The target was a SPOR domain-containing protein from a termite gut metagenome, possibly a single domain of a larger protein. The site considered here comprised two helical stretches, the loops that follow them and a residue from a strand. The binder was a 124-residue nanobody (VHH).

Target sequence: MLGTRHTGDEVKILKISGYRVQLYAGNNSREAHNYVTTLASKVKELFPDTEVYTFFTPPRWICQAGDFSTIEEAEAMLHQLKSFLLLKDMFIVKEQINVRL

Starting nanobody: QVQLVESGGGLVQTGDSLRLSCAASGRISSDYRMGWFRQAPGKERELVAAISYDGDSIYYADFAKGRFTISRDNAKNMLYLRMSSLKPEDTAVYYCAAVSLTLDDNGLEFDGYWGQGTQVTVSS

The predicted pose of the binder on its target:
Amino acid sequence: MLGTRHTGDEVKILKISGYRVQLYAGNNSREAHNYVTTLASKVKELFPDTEVYTFFTPPRWICQAGDFSTIEEAEAMLHQLKSFLLLKDMFIVKEQINVRL
Amino acid sequence: QVQLVESGGGLVQTGDSLRLSCAASGRISSDYRMGWFRQAPGKERELVAAISYDGDSIYYADFAKGRFTISRDNAKNMLYLRMSSLKPEDTAVYYCAAVSLTLDDNGLEFDGYWGQGTQVTVSS
């Protein structure tokens, strides 16, 4: 296009099996949706290099942090989050994660 | 309203020790965890160490384990980071932080305070 090189390889997202830290699982309510949105924003402020995801898995609103290819990386993030957050029931989950190529 | 002020940074040689201090000029409730972050030029901030109000829960980043010691004095409203065996890669601005993020019957609450930072430079 117009002499500018644009390749998809530099912006590709690869989905692979990996780990995330689950921060919160609420109910199916507007209040829980607002909570995960606010939580995601505040965690991103503390850990700007970490992706934070919010999504609905019926019947719950879910907030998860990170895209970790190893359990050791996820354990390190979990320890960091527990050092700063008074959230109950944070734990590591297996997920399809996003890896930027 | 809380203000955090760091001090104790400076220029040192590889292998030296430094103690950073953070003075709080207001009330910090027992729900807050205190910690040290650092930011090197061109990098994002990273957690160095964190400590609970009563001192019972302490966390260190892998690069700090065995070299750095965090402590707090609640009577003086002080947080400390003793850094030993310093390396050039420890060169950064070090920030004191106080953070509380809780979810209870009243909803989600987040409260955070940051200092202005103190420069630590470690020459080879």
């Amino acid at each position: 296009m117009l002499g500018t090189r644009h390749t998809g390889d530099e912006v590709k997202i690869l989905k692979i099996s990996g780990y995330r830290v689950q921060l919160y699982a609420g109910n199916n309510s507007r209040e829980a949706h607002n909570y995960v949105t606010t939580l995601a924003s505040k965690v991103k402020e503390l850990f700007p290099d970490t992706e934070v995801y919010t999504f609905f898995t019926p019947p719950r609103w879910i907030c998860q942090a990170g895209d970790f290819s190893t359990i050791e990386e996820a354990e390190a993030m979990l320890h960091q989050l527990k050092s700063f957050l008074l959230l109950k029931d944070m734990f590591i989950v297996k997920e399809q994660i996003n890896v930027r190529l | 309203q809380v203000q955090l002020v760091e001090s104790g940074g400076g220029l040192v040689q590889t292998g030296d020790s430094l103690r950073l201090s953070c003075a709080a000029s207001g009330r910090i409730s027992s729900d807050y965890r205190m910690g040290w972050f650092r930011q090197a030029p061109g990098k994002e901030r990273e957690l160095v160490a964190a400590i609970s109000y009563d001192g019972d829960s302490i966390y260190y980043a892998d690069f700090a384990k065995g070299r750095f010691t965090i402590s707090r004095d609640n009577a003086k409203n002080m947080l400390y980071l003793r850094m030993s065996s310093l390396k050039p890669e420890d060169t950064a601005v070090y920030y004191c932080a106080a953070v509380s993020l809780t979810l209870d019957d009243n909803g989600l609450e987040f409260d955070g305070y940051w200092g202005q930072g103190t420069q630590v430079t470690v020459s080879s």

Residues are numbered sequentially along each chain, not by an antibody scheme. All structures and outcomes described here were computed, and none was verified by measurement.

## Variant 1: L103W/L108F

Two leucines in the binder's CDR3 were replaced with aromatic residues. Their original contacts were unknown, because the starting design could not be placed reliably on the target. With that design as the baseline, L103W/L108F lowered predicted affinity. The variant also lacked a dependable pose, so contacts offered no explanation.

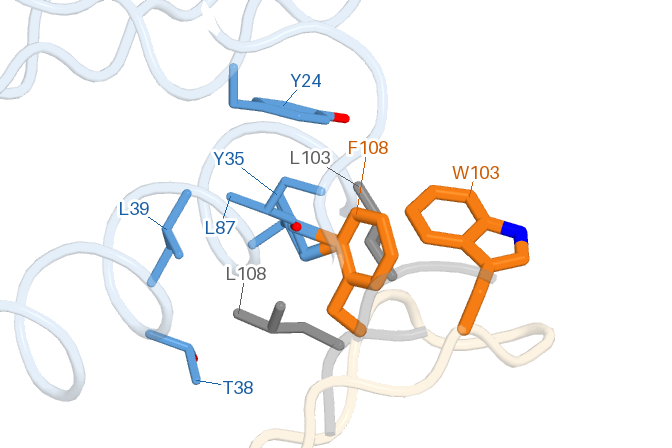
L103W/L108F is shown with target Tyr24, Tyr35, Thr38, Leu39 and Leu87, with old side chains gray, new ones orange and target residues blue. In every panel, a dashed line is a polar contact in that particular model; the description keeps to bonds found in a majority of the models.

## Variant 2: L101I

CDR3 Leu101, with no established contacts, became its β-branched isomer. The predicted effect on binding was unfavorable. The binding mode remained uncertain, and leucine was retained.

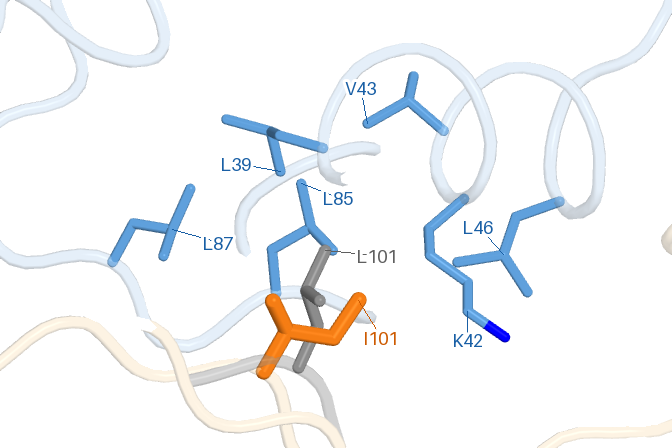
L101I is shown with target Leu39, Lys42, Val43, Leu46, Leu85 and Leu87.

## Variant 3: V99F

An aromatic ring replaced CDR3 Val99, whose partners were likewise undefined. After V99F, the binder was predicted to hold the target more loosely than the baseline did. The added hydrophobic bulk produced no reliable pose.

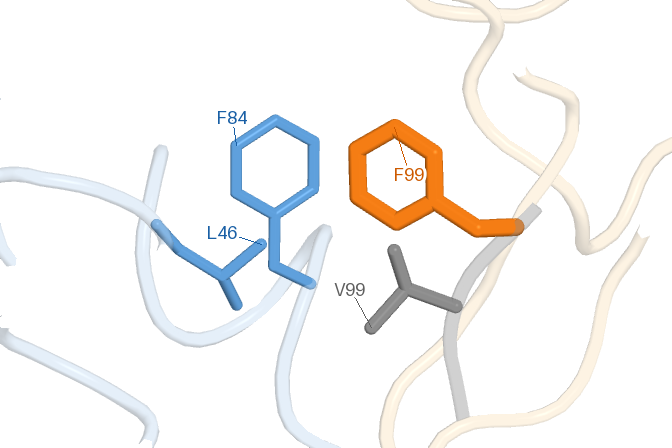
V99F is shown with target Leu46 and Phe84.

## Variant 4: V99E/L101F

This pair put a carboxylate and an aromatic ring into CDR3, at positions still without assignable contacts. The model indicated looser binding. Without a trustworthy complex, neither substitution could be singled out, and the starting design remained the baseline.

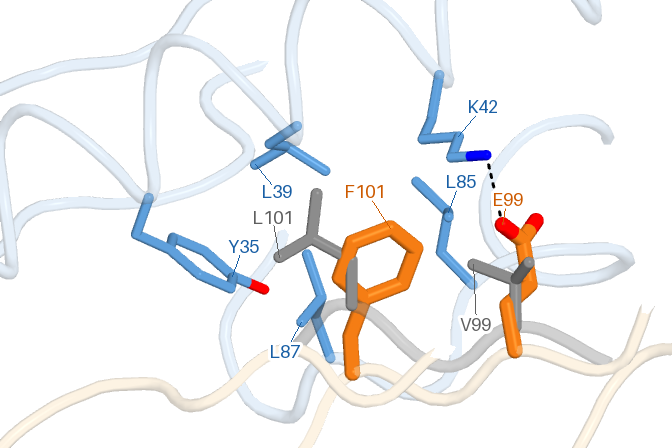
V99E/L101F is shown with target Tyr35, Leu39, Lys42, Leu85 and Leu87, the old binder laid onto the new pose.

## Variant 5: G112I

CDR3 Gly112, which had neither a side chain nor a defined partner, became isoleucine. Under G112I, predicted affinity went up sharply.

The binder now adopted a well-defined pose, with Ile112 against target Lys42, Glu45 and Leu46 on one face of a helix. Leucine and the methylene groups of lysine and glutamate can together form a nonpolar surface, which isoleucine probably covered. Replacing glycine may also have stiffened the loop. This variant became the baseline.

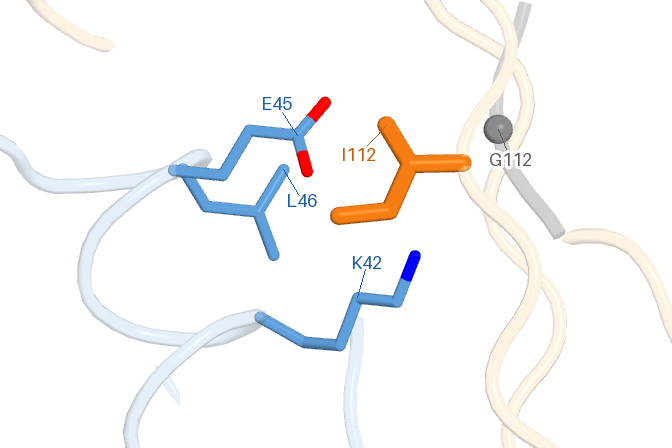
G112I is shown with target Lys42, Glu45 and Leu46.

## Variant 6: F110R/I112L

In CDR3, arginine replaced Phe110, which lay against target Leu39, Lys42, Leu46 and Leu85, and leucine replaced Ile112 over target Lys42, Glu45 and Leu46. Checked computationally, the pair looked like a large downgrade.

Arg110 only grazed target Lys42. Leu112 kept target Glu45 and Leu46 but lost the lysine, which binder Leu101 now touched. Trading a well-packed ring for a positive charge beside a lysine was a plausible cause, although the two substitutions were not separated. Neither was kept.

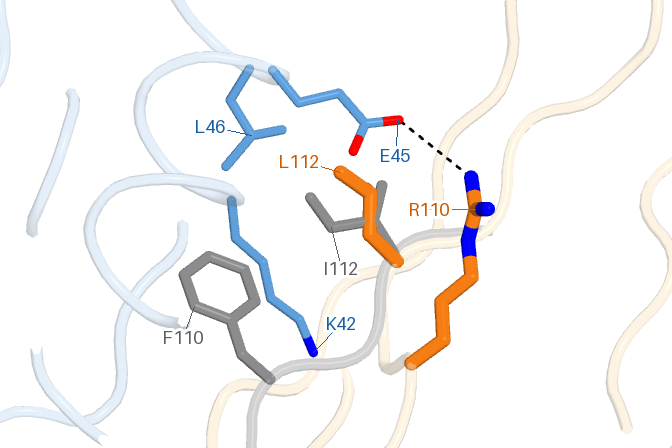
F110R/I112L is shown with target Lys42, Glu45 and Leu46, the old binder laid onto the new pose.

## Variant 7: L103I

CDR3 Leu103, resting on target Tyr24 and Tyr35, became isoleucine. Relative to the baseline, L103I raised predicted affinity.

Ile103 kept both tyrosines and also reached target Leu87. The backbone of target Leu86 gained hydrogen bonds from binder Thr102 and the main chain of binder Leu101, whose packing moved from target Leu87 to Lys42. Binder Leu108 and Phe110 lost touch with target Leu39 and Leu46, respectively. The altered branching probably seated CDR3 better along the target loop, outweighing those losses. L103I was carried forward.

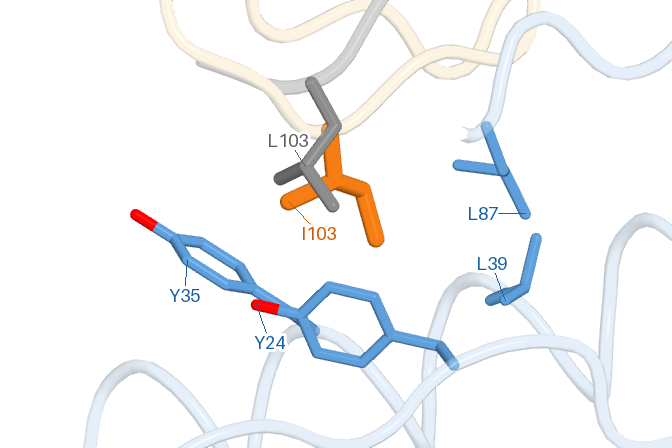
L103I is shown with target Tyr24, Tyr35, Leu39 and Leu87.

## Variant 8: Y59L/L101I

Leucine replaced CDR2 Tyr59, which touched target His79 and Gln80. Isoleucine replaced CDR3 Leu101, which contacted target Lys42 and Leu85 and shared a main-chain hydrogen bond with target Leu86. The computed verdict was favorable.

Leu59 retained only target Gln80, Ile101 kept its predecessor's partners, and framework Leu47 lost contact with target Phe47. These contacts did not explain the gain, and neither substitution could be credited alone. L101I had been unfavorable in the starting design, so either its context mattered or Y59L compensated for it. Both entered the baseline.

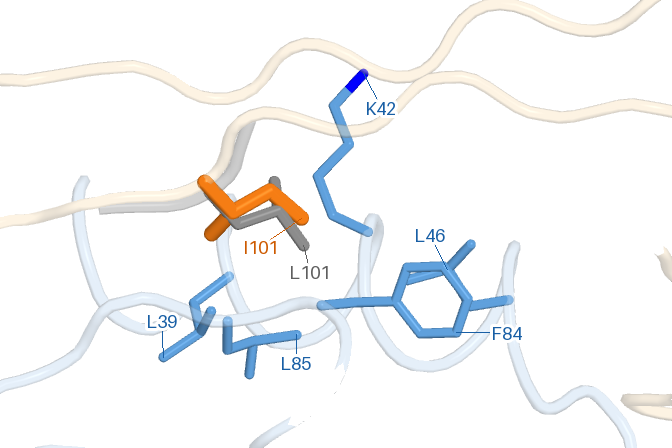
L101I is shown with target Leu39, Lys42, Leu46, Phe84 and Leu85.

## Variant 9: L59N

Binder Leu59, lying against target Gln80, was exchanged for a polar residue of similar size. After L59N, the binder was expected to hold on about as tightly as the baseline did. Asn59 made a hydrogen bond to target Ser83 in place of the earlier packing, apparently an even trade on this polar patch. Leucine stayed.

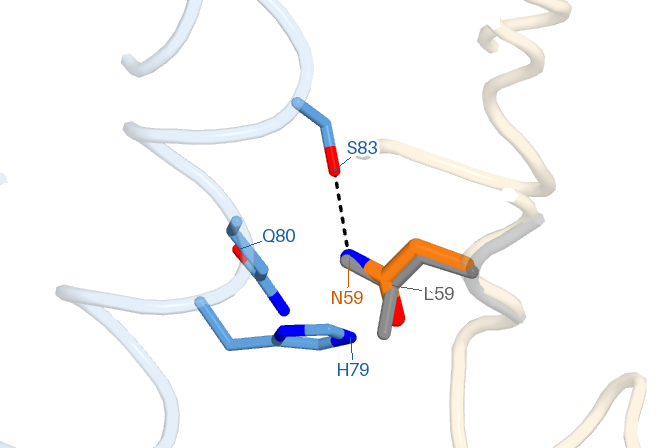
L59N is shown with target His79, Gln80 and Ser83.

## Variant 10: M34R/I101L

CDR1 Met34, in marginal contact with target Phe84, became arginine. Binder Ile101, which engaged target Lys42, Leu85 and the Leu86 backbone, reverted to leucine. Introducing the pair gave much looser predicted binding.

Arg34 remained at the fringe of target Phe84, while Leu101 touched target Leu85 and Leu87. Binder positions 101 and 102 both lost their hydrogen bonds to target Leu86, although binder Arg33 gained one to the target Ser83 backbone. Disrupted pairing with the loop probably contributed, but either substitution could have caused it. Both were dropped.

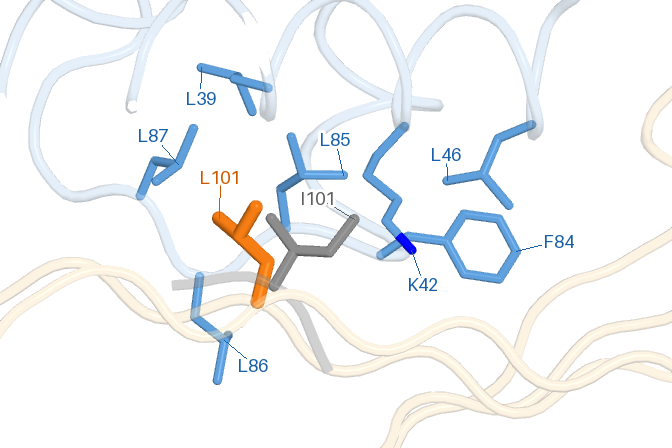
I101L is shown with nearby target residues, including Lys42, Leu85, Leu86 and Leu87.

## Variant 11: I112E

Glutamate replaced binder Ile112 over target Lys42, Glu45 and Leu46. Under I112E, modelled affinity fell steeply.

Glu112 formed a salt bridge with target Lys42, but the isoleucine's packing was gone and the pose shifted, separating framework Phe37 from target Leu46 and Phe84. The ion pair apparently could not repay the lost nonpolar contact, and target Glu45 may have repelled the new carboxylate. Isoleucine was retained.

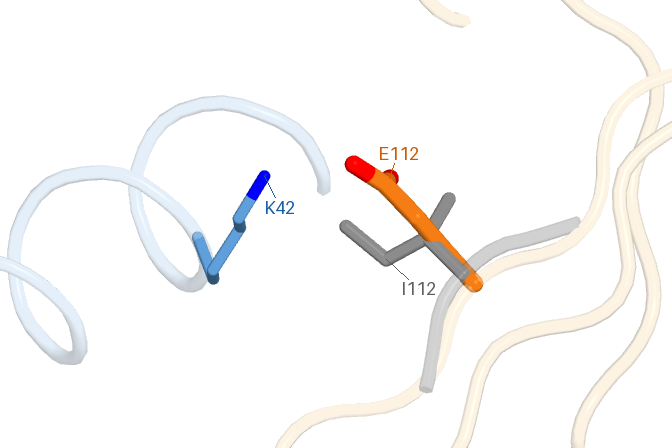
I112E is shown with target Lys42, the old binder laid onto the new pose.

## Variant 12: I101V/F110M

Binder Ile101, against target Lys42 and Leu85, was shortened to valine. Methionine replaced binder Phe110, which by now contacted target Tyr35, Thr38, Leu39 and Lys42 and hydrogen-bonded to that lysine through its backbone. In the calculation, the pair looked like a downgrade.

Val101 kept target Leu85 and its main-chain bond to Leu86 but lost Lys42. Met110 lost target Tyr35 and the bond to Lys42, and binder Thr102 lost its bond to target Leu86. The smaller side chains probably filled the interface less completely, though their separate costs were unknown. The baseline stood.

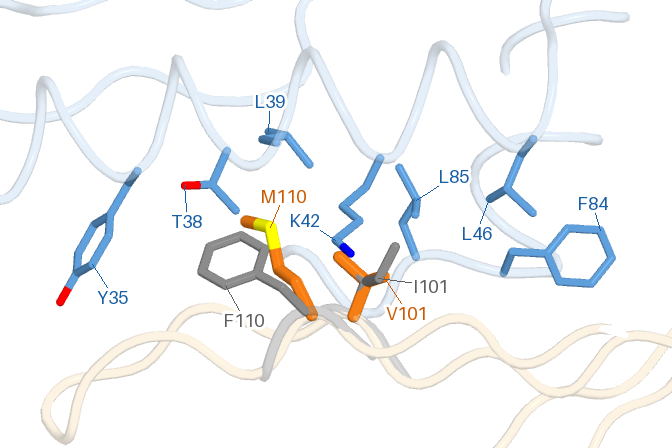
I101V/F110M is shown with target residues including Tyr35, Thr38, Leu39, Lys42 and Leu85.

## Variant 13: R33T

CDR1 Arg33, which lay across target Ser83 and Phe84, became threonine. The predicted effect was strongly unfavorable.

Thr33 kept both partners and even added a hydrogen bond to the target Ser83 backbone. The losses appeared in CDR3, where Ile101 left target Lys42, and Phe110 lost both target Tyr35 and its bond to that lysine. The long arginine may have helped position CDR3, since its own contacts did not account for the drop. Arg33 was kept.

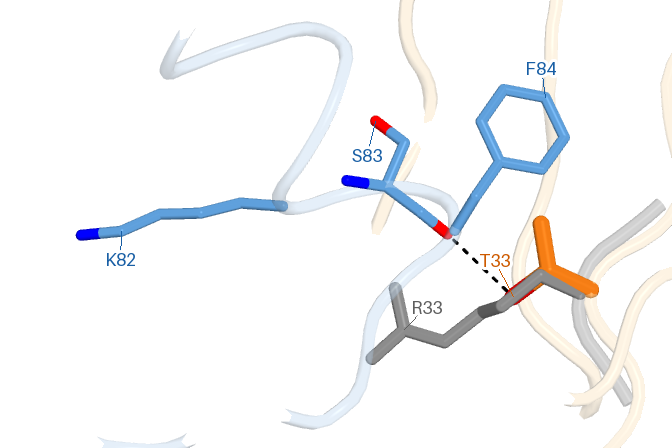
R33T is shown with target Lys82, Ser83 and Phe84.

## Variant 14: I112D

Aspartate replaced binder Ile112 at its contact with target Lys42, Glu45 and Leu46. After I112D, the modelled binder held on far more loosely than the baseline did. It could no longer be placed reliably and was set aside. As with glutamate, the result suggested that this patch needed nonpolar cover more than a countercharge for the lysine.

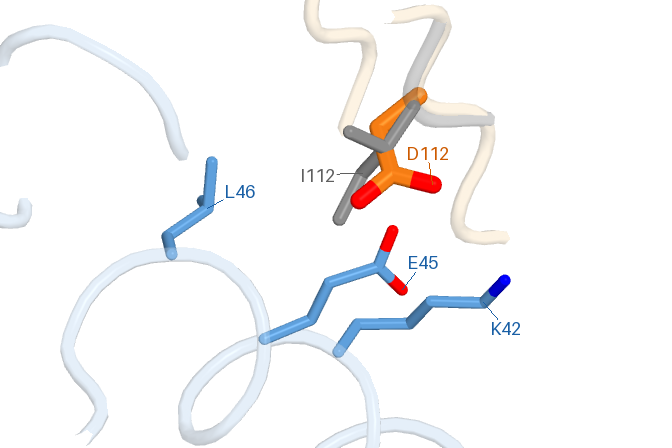
I112D is shown with target Lys42, Glu45 and Leu46, the variant laid onto the earlier design's pose.

## Variant 15: I101T/F110L

Threonine replaced binder Ile101 beside target Lys42 and Leu85, and leucine replaced binder Phe110 along target Tyr35, Thr38, Leu39 and Lys42. With both introduced, the prediction was looser binding.

Thr101 touched only target Leu86, hydrogen-bonding to its backbone, and Leu110 contacted target Lys42 and Leu85. Binder Thr102 lost target Leu86, and binder Ile103 lost target Tyr24. Reduced hydrophobic coverage was a likely cause, though it could not be assigned to one position. Neither substitution was adopted.

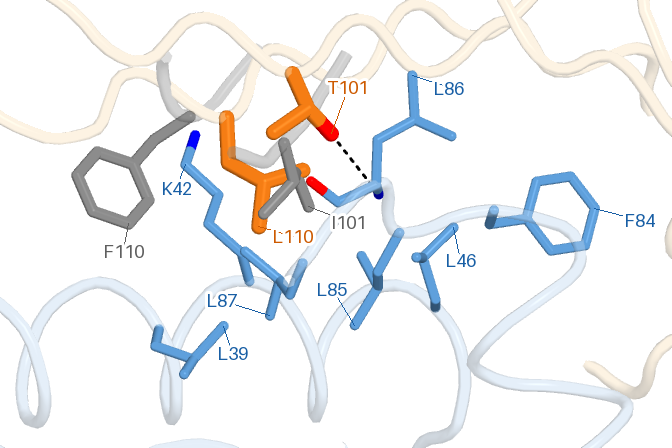
I101T/F110L is shown with target residues including Leu39, Lys42, Leu85 and Leu86.

## Variant 16: I103P

Binder Ile103, nestled among target Tyr24, Tyr35 and Leu87, became proline. Under I103P, computed affinity went down markedly.

Pro103 made no persistent contact with the target, and binder Ile101 and Thr102 both lost their hydrogen bonds to target Leu86. Proline's constrained backbone probably reshaped the segment, costing its neighbors' interactions along with its own. Isoleucine stayed.

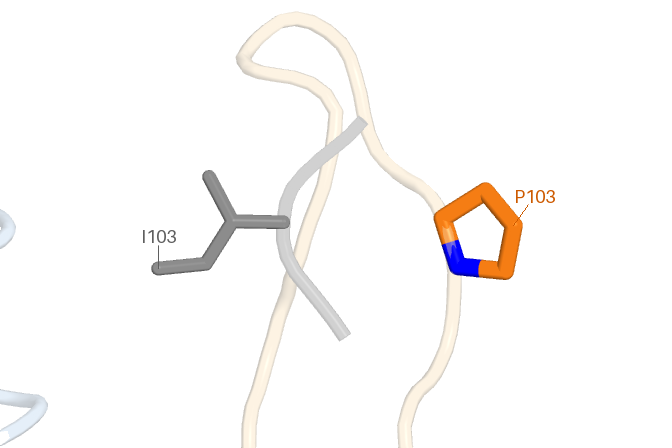
I103P is shown with the old binder laid onto the new pose and no target residue close enough to be drawn.

## Variant 17: F110Y

This substitution added a hydroxyl to binder Phe110, the ring against target Tyr35, Thr38, Leu39 and Lys42. Compared with the baseline, F110Y lowered predicted affinity.

Tyr110 kept target Thr38 and Lys42 but lost Tyr35, Leu39 and the backbone hydrogen bond to the lysine. Binder Ile101 also left target Lys42. The hydroxyl was probably hard to accommodate near target Leu39 and displaced the ring. Phenylalanine was retained.

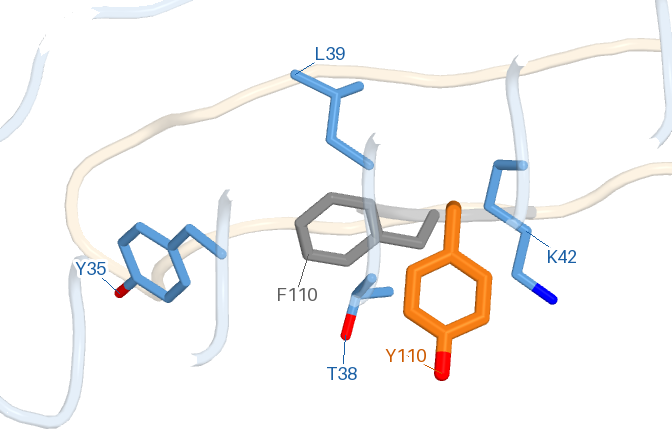
F110Y is shown with target Tyr35, Thr38, Leu39 and Lys42.

## Variant 18: L108G

CDR3 Leu108, which leaned on target Tyr35, was reduced to glycine. In the model, the change looked neutral.

The Gly108 backbone hydrogen-bonded to target Tyr35, while binder Ile101 lost target Lys42 and binder Thr102 lost its bond to target Leu86. Either the leucine contributed little or the new bond offset the losses. The baseline was unchanged.

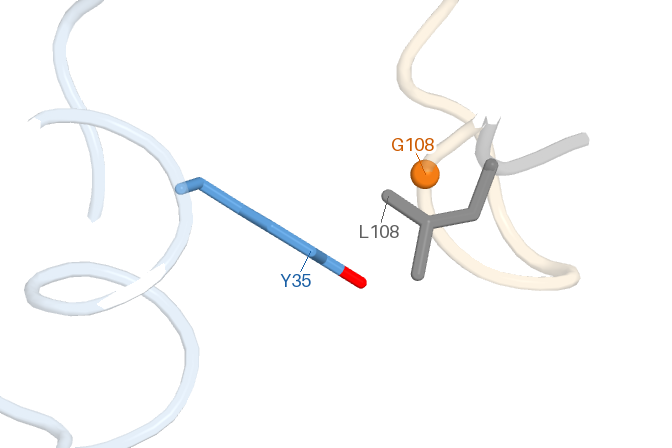
L108G is shown with target Tyr35.

## The resulting design

The best design was variant 8, which carried Y59L/L101I/L103I/G112I. It was predicted to bind far better than the starting nanobody, through a confidently modelled interface.

Final nanobody: QVQLVESGGGLVQTGDSLRLSCAASGRISSDYRMGWFRQAPGKERELVAAISYDGDSILYADFAKGRFTISRDNAKNMLYLRMSSLKPEDTAVYYCAAVSITIDDNGLEFDIYWGQGTQVTVSS

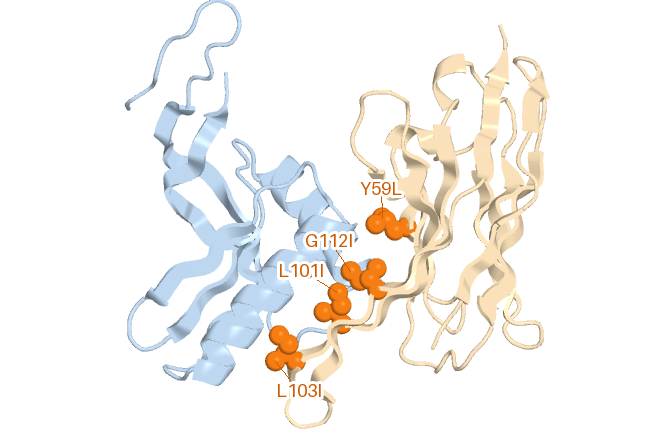
The whole final complex is shown with the target pale blue, the binder pale orange and the side chains that differ from the start as orange spheres.

The predictions favored a binder that laid closely fitting nonpolar CDR3 side chains against the target. Isoleucine suited position 112, over target Lys42, Glu45 and Leu46. Phenylalanine suited 110, along the same helix, and isoleucine suited 103, among target Tyr24, Tyr35 and Leu87. Binder Ile101 and Thr102 added hydrogen bonds to the target Leu86 backbone, although isoleucine's advantage at 101 was never isolated.

Outside CDR3, arginine was strongly preferred to threonine at 33. Framework Phe37, Leu47 and Trp114, none of them varied, joined binder Val99 in covering the hydrophobic patch around target Leu46 and Phe84. Binder positions 59 and 108 were more tolerant, accepting asparagine and glycine, respectively.

The predictions argued against acidic residues at 112, proline at 103 and even an added hydroxyl at 110. On this target, they favored preserving the central nonpolar packing over gaining a salt bridge or hydrogen bond at its expense.